# Mutating a minibinder against a DUF2442 domain-containing protein

The target, a DUF2442 domain-containing protein from Pseudomonadota: MSHAIINIISVEKMEDYRLHFTFNDNKQQTIDFKAFLTNTRHPDIRRYLDPEKFAEYRIEYGELIWGDYELCFPIIDLYRNQLDHNVTQEAAA

The starting minibinder, 85 residues long: MKEWQKEAEELAKFLLKVLEDIRNNVTKLDKKVERVIKIAERYLRSILDILEDDDSSDDFRPDIIWFLRVAFYSLDYVLNYIRNR

Predicted complex (target, then binder):
């Protein structure tokens, strides 16, 4: 296969709403989730602005999950550090 | 309802139907695939809930686009799994 499946190997909690990822191809990303969480209007997502709830992330089968799947991100968005709200806001500036 | 809202509603209903057909017609889905289907269905139903409130649904356009993006990636994952097993 010419493309390997991308999985998260490790996540390290940084300050505020930042997480540091290492992927199975050894690429690293530090992603700030604050803009995404503050720009989302849906209450099931906004609850993760609570720092204690945000800290309760986990990795399942190489993917980042919160709660009972209330907040999930496509792995490609994490890999590229392209959360939709951040990209849309930056383009409008 | 604006045109983009009608399109989002139609797409969400269509994708929910596709996911229901997969659940009903494909046996022995592993646990990760069932989880991915559950995620997609959760986000698609959230779109429909938002669109039922015409007064505020335009404010949720970025949320709806994000929910559709997650659902689409989830469905793509499920379909590739089924074809490759």

Binder helix 2 faced a target surface that included E60, Y61, Y69, E70 and C72. Helix 3 lay against the target's F36, F73, P74, I76 and D77, and both helices and their connecting loop approached a target loop bearing R41 and H42.

Nothing was measured in a lab: structures and outcomes alike were computed predictions. Each candidate was built on the best design so far, the baseline, and compared with it.

## The target's E70 and P74

The first candidate changed R to E at position 42 and Y to W at position 73. Its predicted interface was worse than the baseline's. The binder's R42 had formed salt bridges with the target's D44 and E70, whereas glutamate kept no steady contact, plausibly because like charges repel. W73 still touched the target's P74 but traded I76 for E63. Either mutation could have been responsible, and both were dropped.

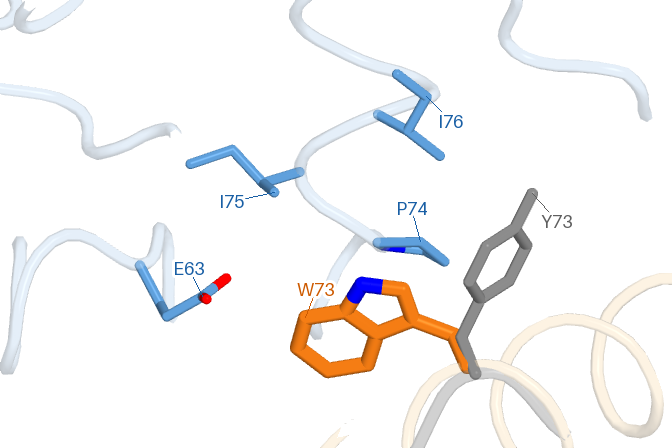
Y to W at position 73 near the target's E63, P74 and I76, with the old side chain gray, the new one orange and target residues blue. Dashes in these pictures mark polar contacts in a single prediction; the discussion ignores those that don't recur across predictions.

Next came R to K at position 42 with Y to Q at position 43, and the complex was predicted to be far more stable. K42 lay against the target's Y69 and E70, keeping a positive charge there without arginine's salt bridges. The binder's Y43 had hydrogen-bonded to the backbone of E70 and C72; the slimmer glutamine bonded to that of Y69.

Helix 2 also gained contacts with the target's Y61 and E63, while helix 3 lost some with T40 and H42. Helix 2 may have settled more comfortably, though neither mutation could be credited alone. This candidate became the baseline.

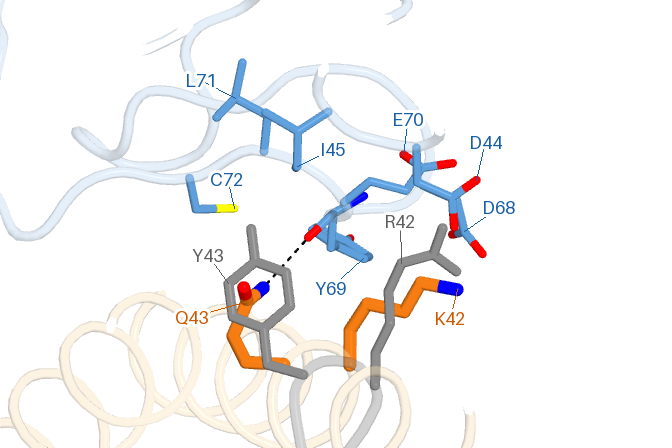
R to K at position 42 and Y to Q at position 43, by the target's D44, Y69, E70 and C72.

The variant with Y to F at position 73 was expected to bind about as tightly as the baseline. Both rings rested on the target's P74 and I76, suggesting that the hydroxyl added little. Despite new contacts elsewhere with the target's R41 and I5, tyrosine stayed.

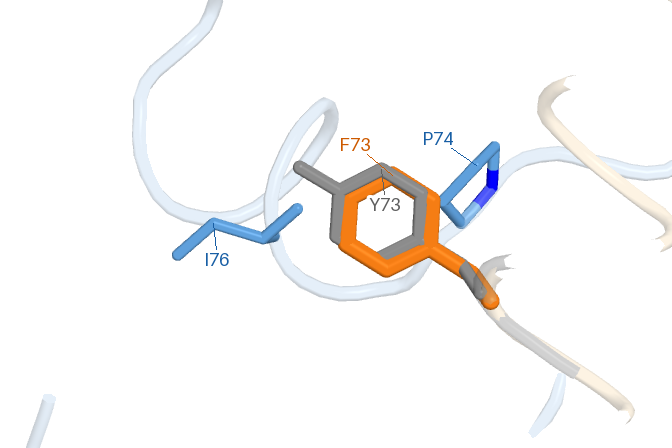
Y to F at position 73, beside the target's P74 and I76.

## Along helix 2 and the end of helix 3

Swapping in I to F at position 39 and N to P at position 84 greatly impaired predicted binding. The binder's I39 had nestled among the target's E63, I65, Y69 and C72. Phenylalanine lost the first two and gained E70, and the binder shifted on the target. N84 had only grazed the target's M1, and proline made no lasting contact. The ring may have been too bulky, or proline may have disturbed the helix end. Neither was kept.

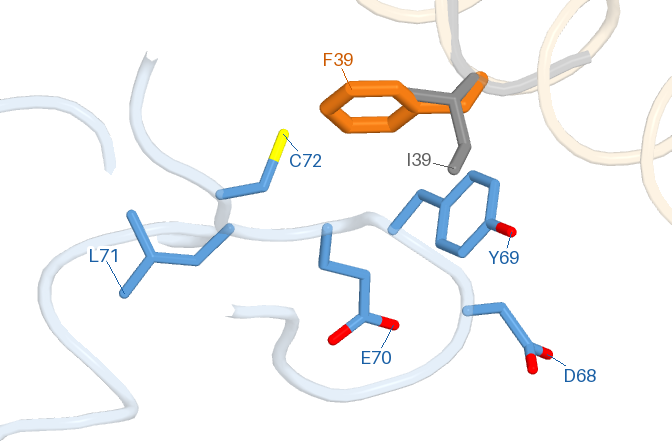
I to F at position 39 near the target's Y69, E70 and C72, with the old binder laid onto the new pose.

Another candidate combined I to Q at position 50 with N to F at position 84. Its predicted hold was far looser, and it could not be placed on the target with confidence. The binder's I50 had leaned on the target's H42, a contact that polar glutamine may suit poorly. However, this candidate and the previous one both replaced N84, so that position could not be cleared. The baseline stood.

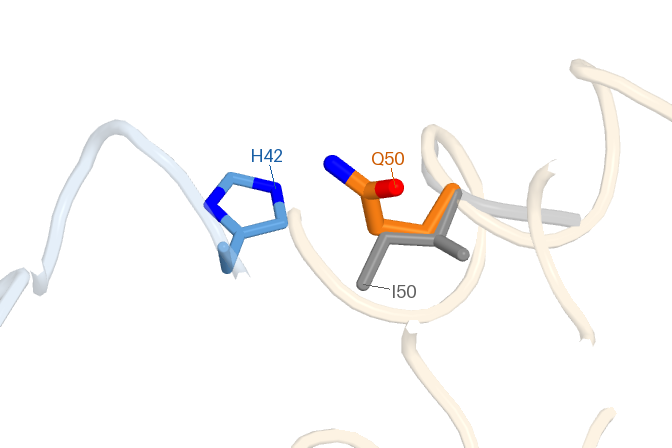
I to Q at position 50 by the target's H42, with the variant laid onto the earlier design's pose.

With K to R at position 31, the design looked neither better nor worse in the prediction. Both long, positive side chains lay against the target's Y61. The extra contacts with the target's R41 and I5 appeared again without evident benefit, and lysine remained.

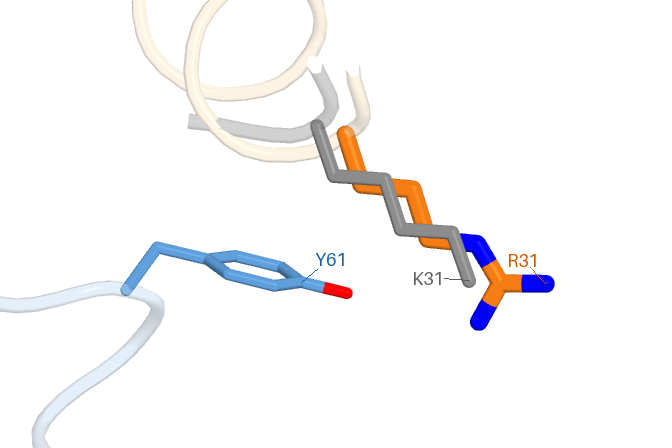
K to R at position 31, next to the target's Y61.

## The target's aromatic patches

For W to H at position 66, the computed interface was better than the baseline's. Tryptophan had packed against the target's F36, F73 and P74. Histidine gave up P74 but kept both phenylalanines and added a hydrogen bond to the backbone of C72, while the binder's D63 regained contact with the target's T40. A smaller ring that can both pack and hydrogen-bond seemed to suit this spot. The mutation was carried forward.

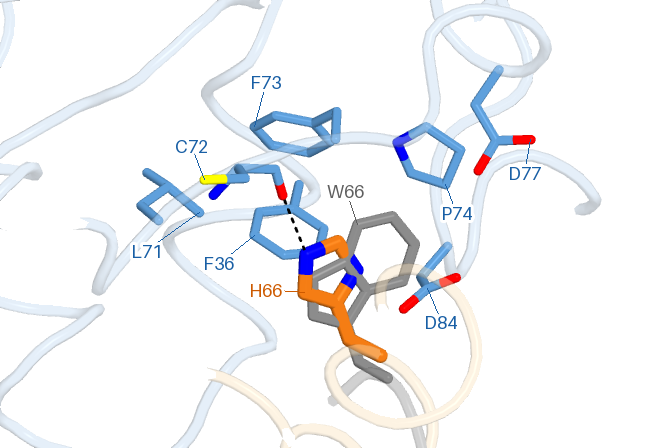
W to H at position 66, among the target's F36, C72, F73 and P74.

Once the binder acquired R to M at position 35, the modelled complex was more stable. Arginine had made a salt bridge with the target's E60, a hydrogen bond to Y69, and packing contacts with Y61 and Y69. Methionine gave up the polar bonds but spread across E60, Y61, E63, I65 and Y69. Covering the tyrosines and isoleucine with a flexible, nonpolar chain was probably worth more than the charge pair. M35 joined the baseline.

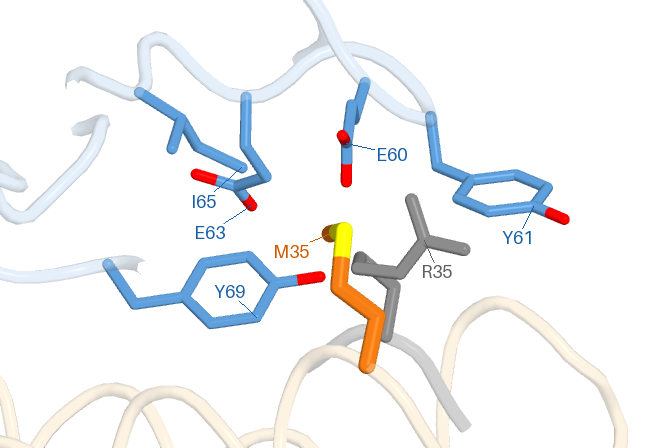
R to M at position 35, facing the target's E60, Y61, E63, I65 and Y69.

## The binder's loops and the rim of the site

A candidate with K to G at position 28 and D to E at position 59 was predicted to bind about as tightly as the baseline. Position 28 had no steady target contact in either form. D59 had only brushed the target's R41, and the longer glutamate reached it to form a salt bridge. Water competes for such pairs, which may explain the lack of gain. The mutations were not kept.

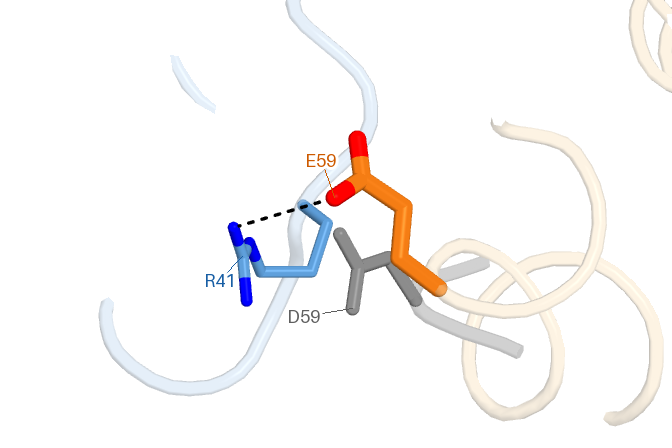
D to E at position 59, near the target's R41.

Introducing P to G at position 62 left predicted binding essentially unaltered. Proline had made only glancing contact with the target's N39 and N86, and glycine made none that lasted. The binder also lost contacts with the target's H85 and I5, apparently at little cost. Proline stayed.

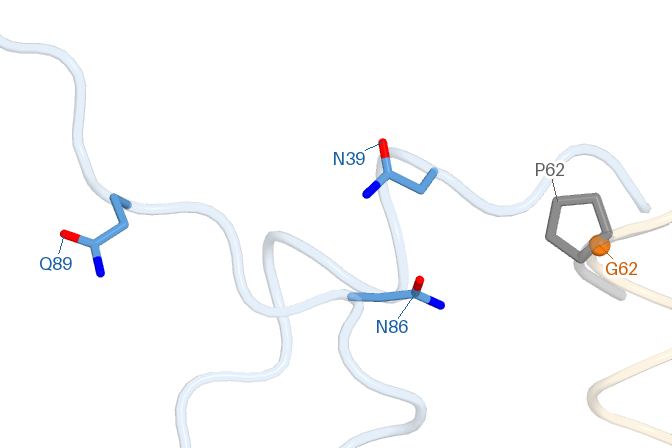
P to G at position 62, near the target's N39, N86 and Q89.

With F to Y at position 60, the expected hold was neither tighter nor looser. Either ring sat against the target's R41 and H42, and the added hydroxyl found no new partner. Phenylalanine was retained.

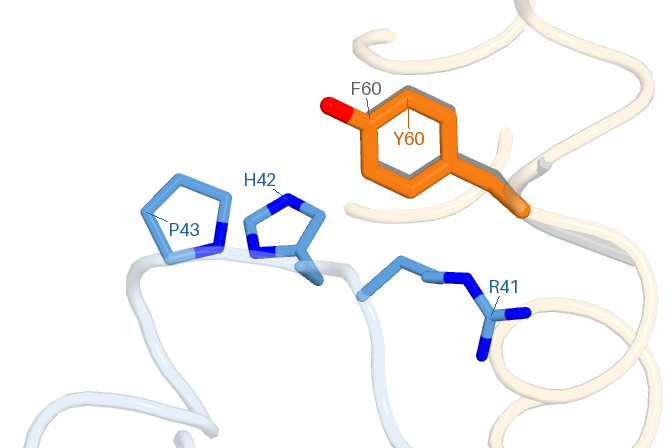
F to Y at position 60, by the target's R41, H42 and P43.

The variant with A to G at position 71 looked like an equally good binder in the prediction. Neither residue steadily touched the target, and a new contact between the binder's K32 and the target's E63 brought no evident gain. Alanine, generally the better helix former, remained.

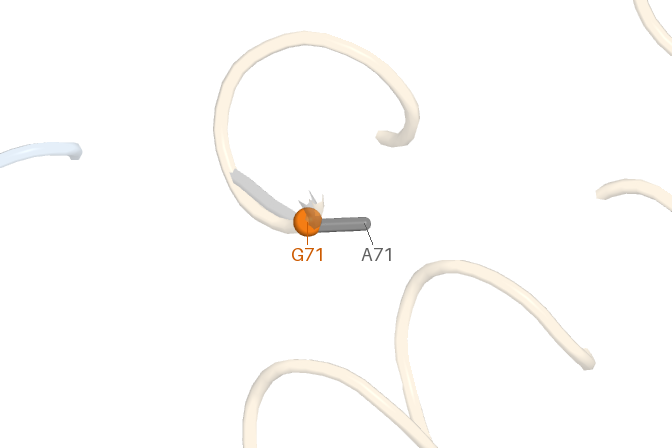
A to G at position 71, with no target residue close enough to be drawn.

For K to A at position 38, the predicted interface was about equal to the baseline's. Alanine still touched the target's Y69, so lysine's length and charge seemed dispensable. The baseline was unchanged.

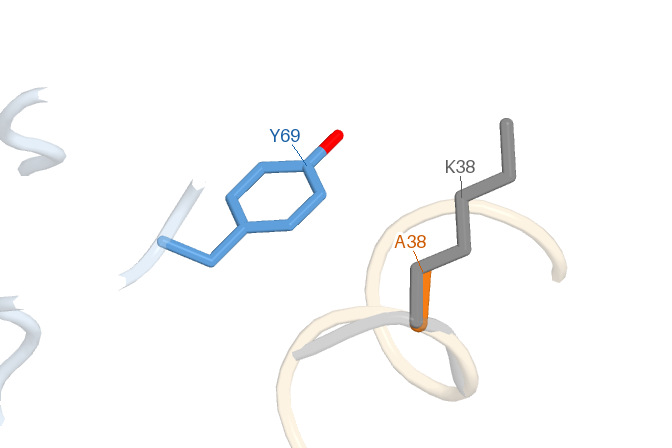
K to A at position 38, beside the target's Y69.

After I to K at position 65, the computed complex was about as stable as before. Neither side chain engaged the target steadily. The binder's R69 lost its hydrogen bond and packing with the target's H85, again suggesting that these mattered little. The mutation was set aside.

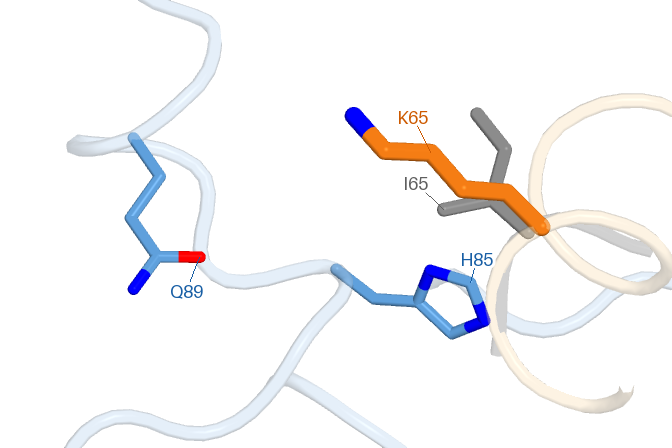
I to K at position 65, near the target's H85 and Q89.

The candidate with K to L at position 31 was expected to bind much like the baseline. Leucine met the target's Y61 as lysine and arginine had, so the contact probably relied on a stretch of hydrocarbon more than on charge. Lysine was kept.

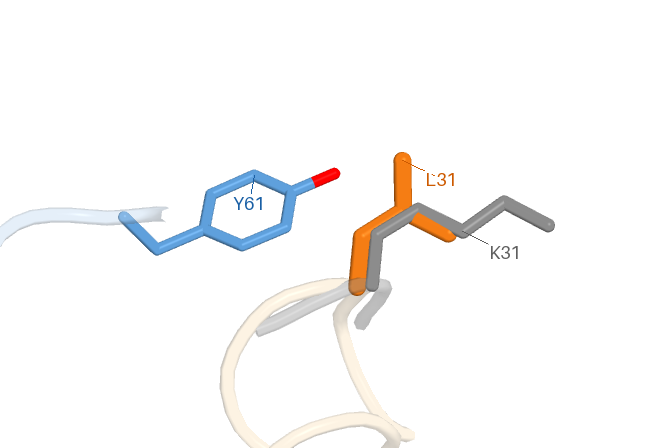
K to L at position 31, against the target's Y61.

Swapping in V to H at position 26 together with P to G at position 62 made no clear difference to predicted binding. Position 26 had no steady target contact before or after, and glycine again gave up only proline's faint touch on the target's N39 and N86. Neither mutation was adopted.

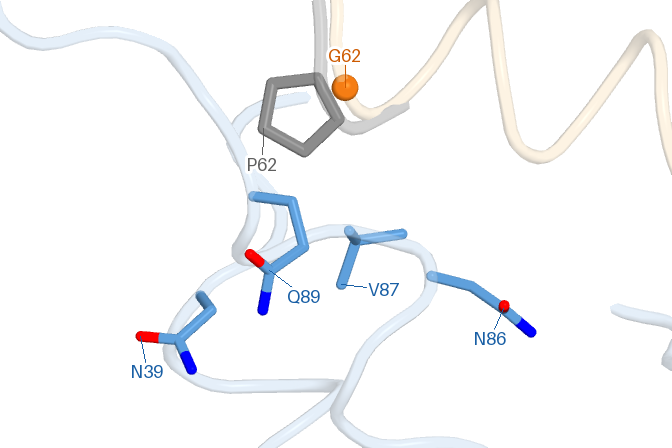
P to G at position 62, near the target's N39, N86, V87 and Q89.

## The whole interface

The best design carried M35, K42, Q43 and H66. It was predicted to bind far better than the starting design, with a confidently modelled interface.

Its sequence: MKEWQKEAEELAKFLLKVLEDIRNNVTKLDKKVEMVIKIAEKQLRSILDILEDDDSSDDFRPDIIHFLRVAFYSLDYVLNYIRNR

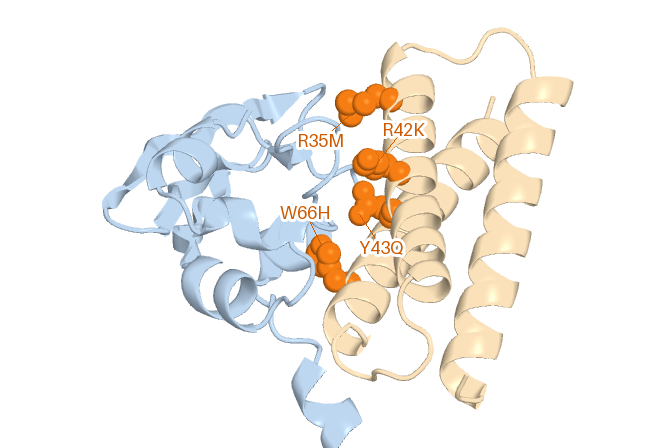
The final complex, with the target pale blue, the binder pale orange and side chains that differ from the start as orange spheres.

On binder helix 2, the predictions favored a flexible, nonpolar side chain at position 35, covering the target's Y61, I65 and Y69. They also favored lysine at 42 paired with glutamine at 43, set against the target's Y69 and E70. On helix 3, they favored a compact, hydrogen-bonding ring at 66, between the target's F36, F73 and the backbone of C72.

Binder position 73 accepted tyrosine or phenylalanine over the target's P74 and I76, and position 60 accepted either beside R41 and H42. Positions 31, 38 and 62 were tolerant. The binder's K32, D63, F67, R69 and V70 also lined the interface but were never varied, so their needs remained untested.

The predictions disfavored three pairs of binder mutations: an acid at 42 with tryptophan at 73, phenylalanine at 39 with proline at 84, and glutamine at 50 with phenylalanine at 84. Since none was separated, keeping I39, I50, N84 and a positive residue at 42 was the cautious reading. Overall, this target appeared to reward close packing and hydrogen bonds to its backbone more than added salt bridges.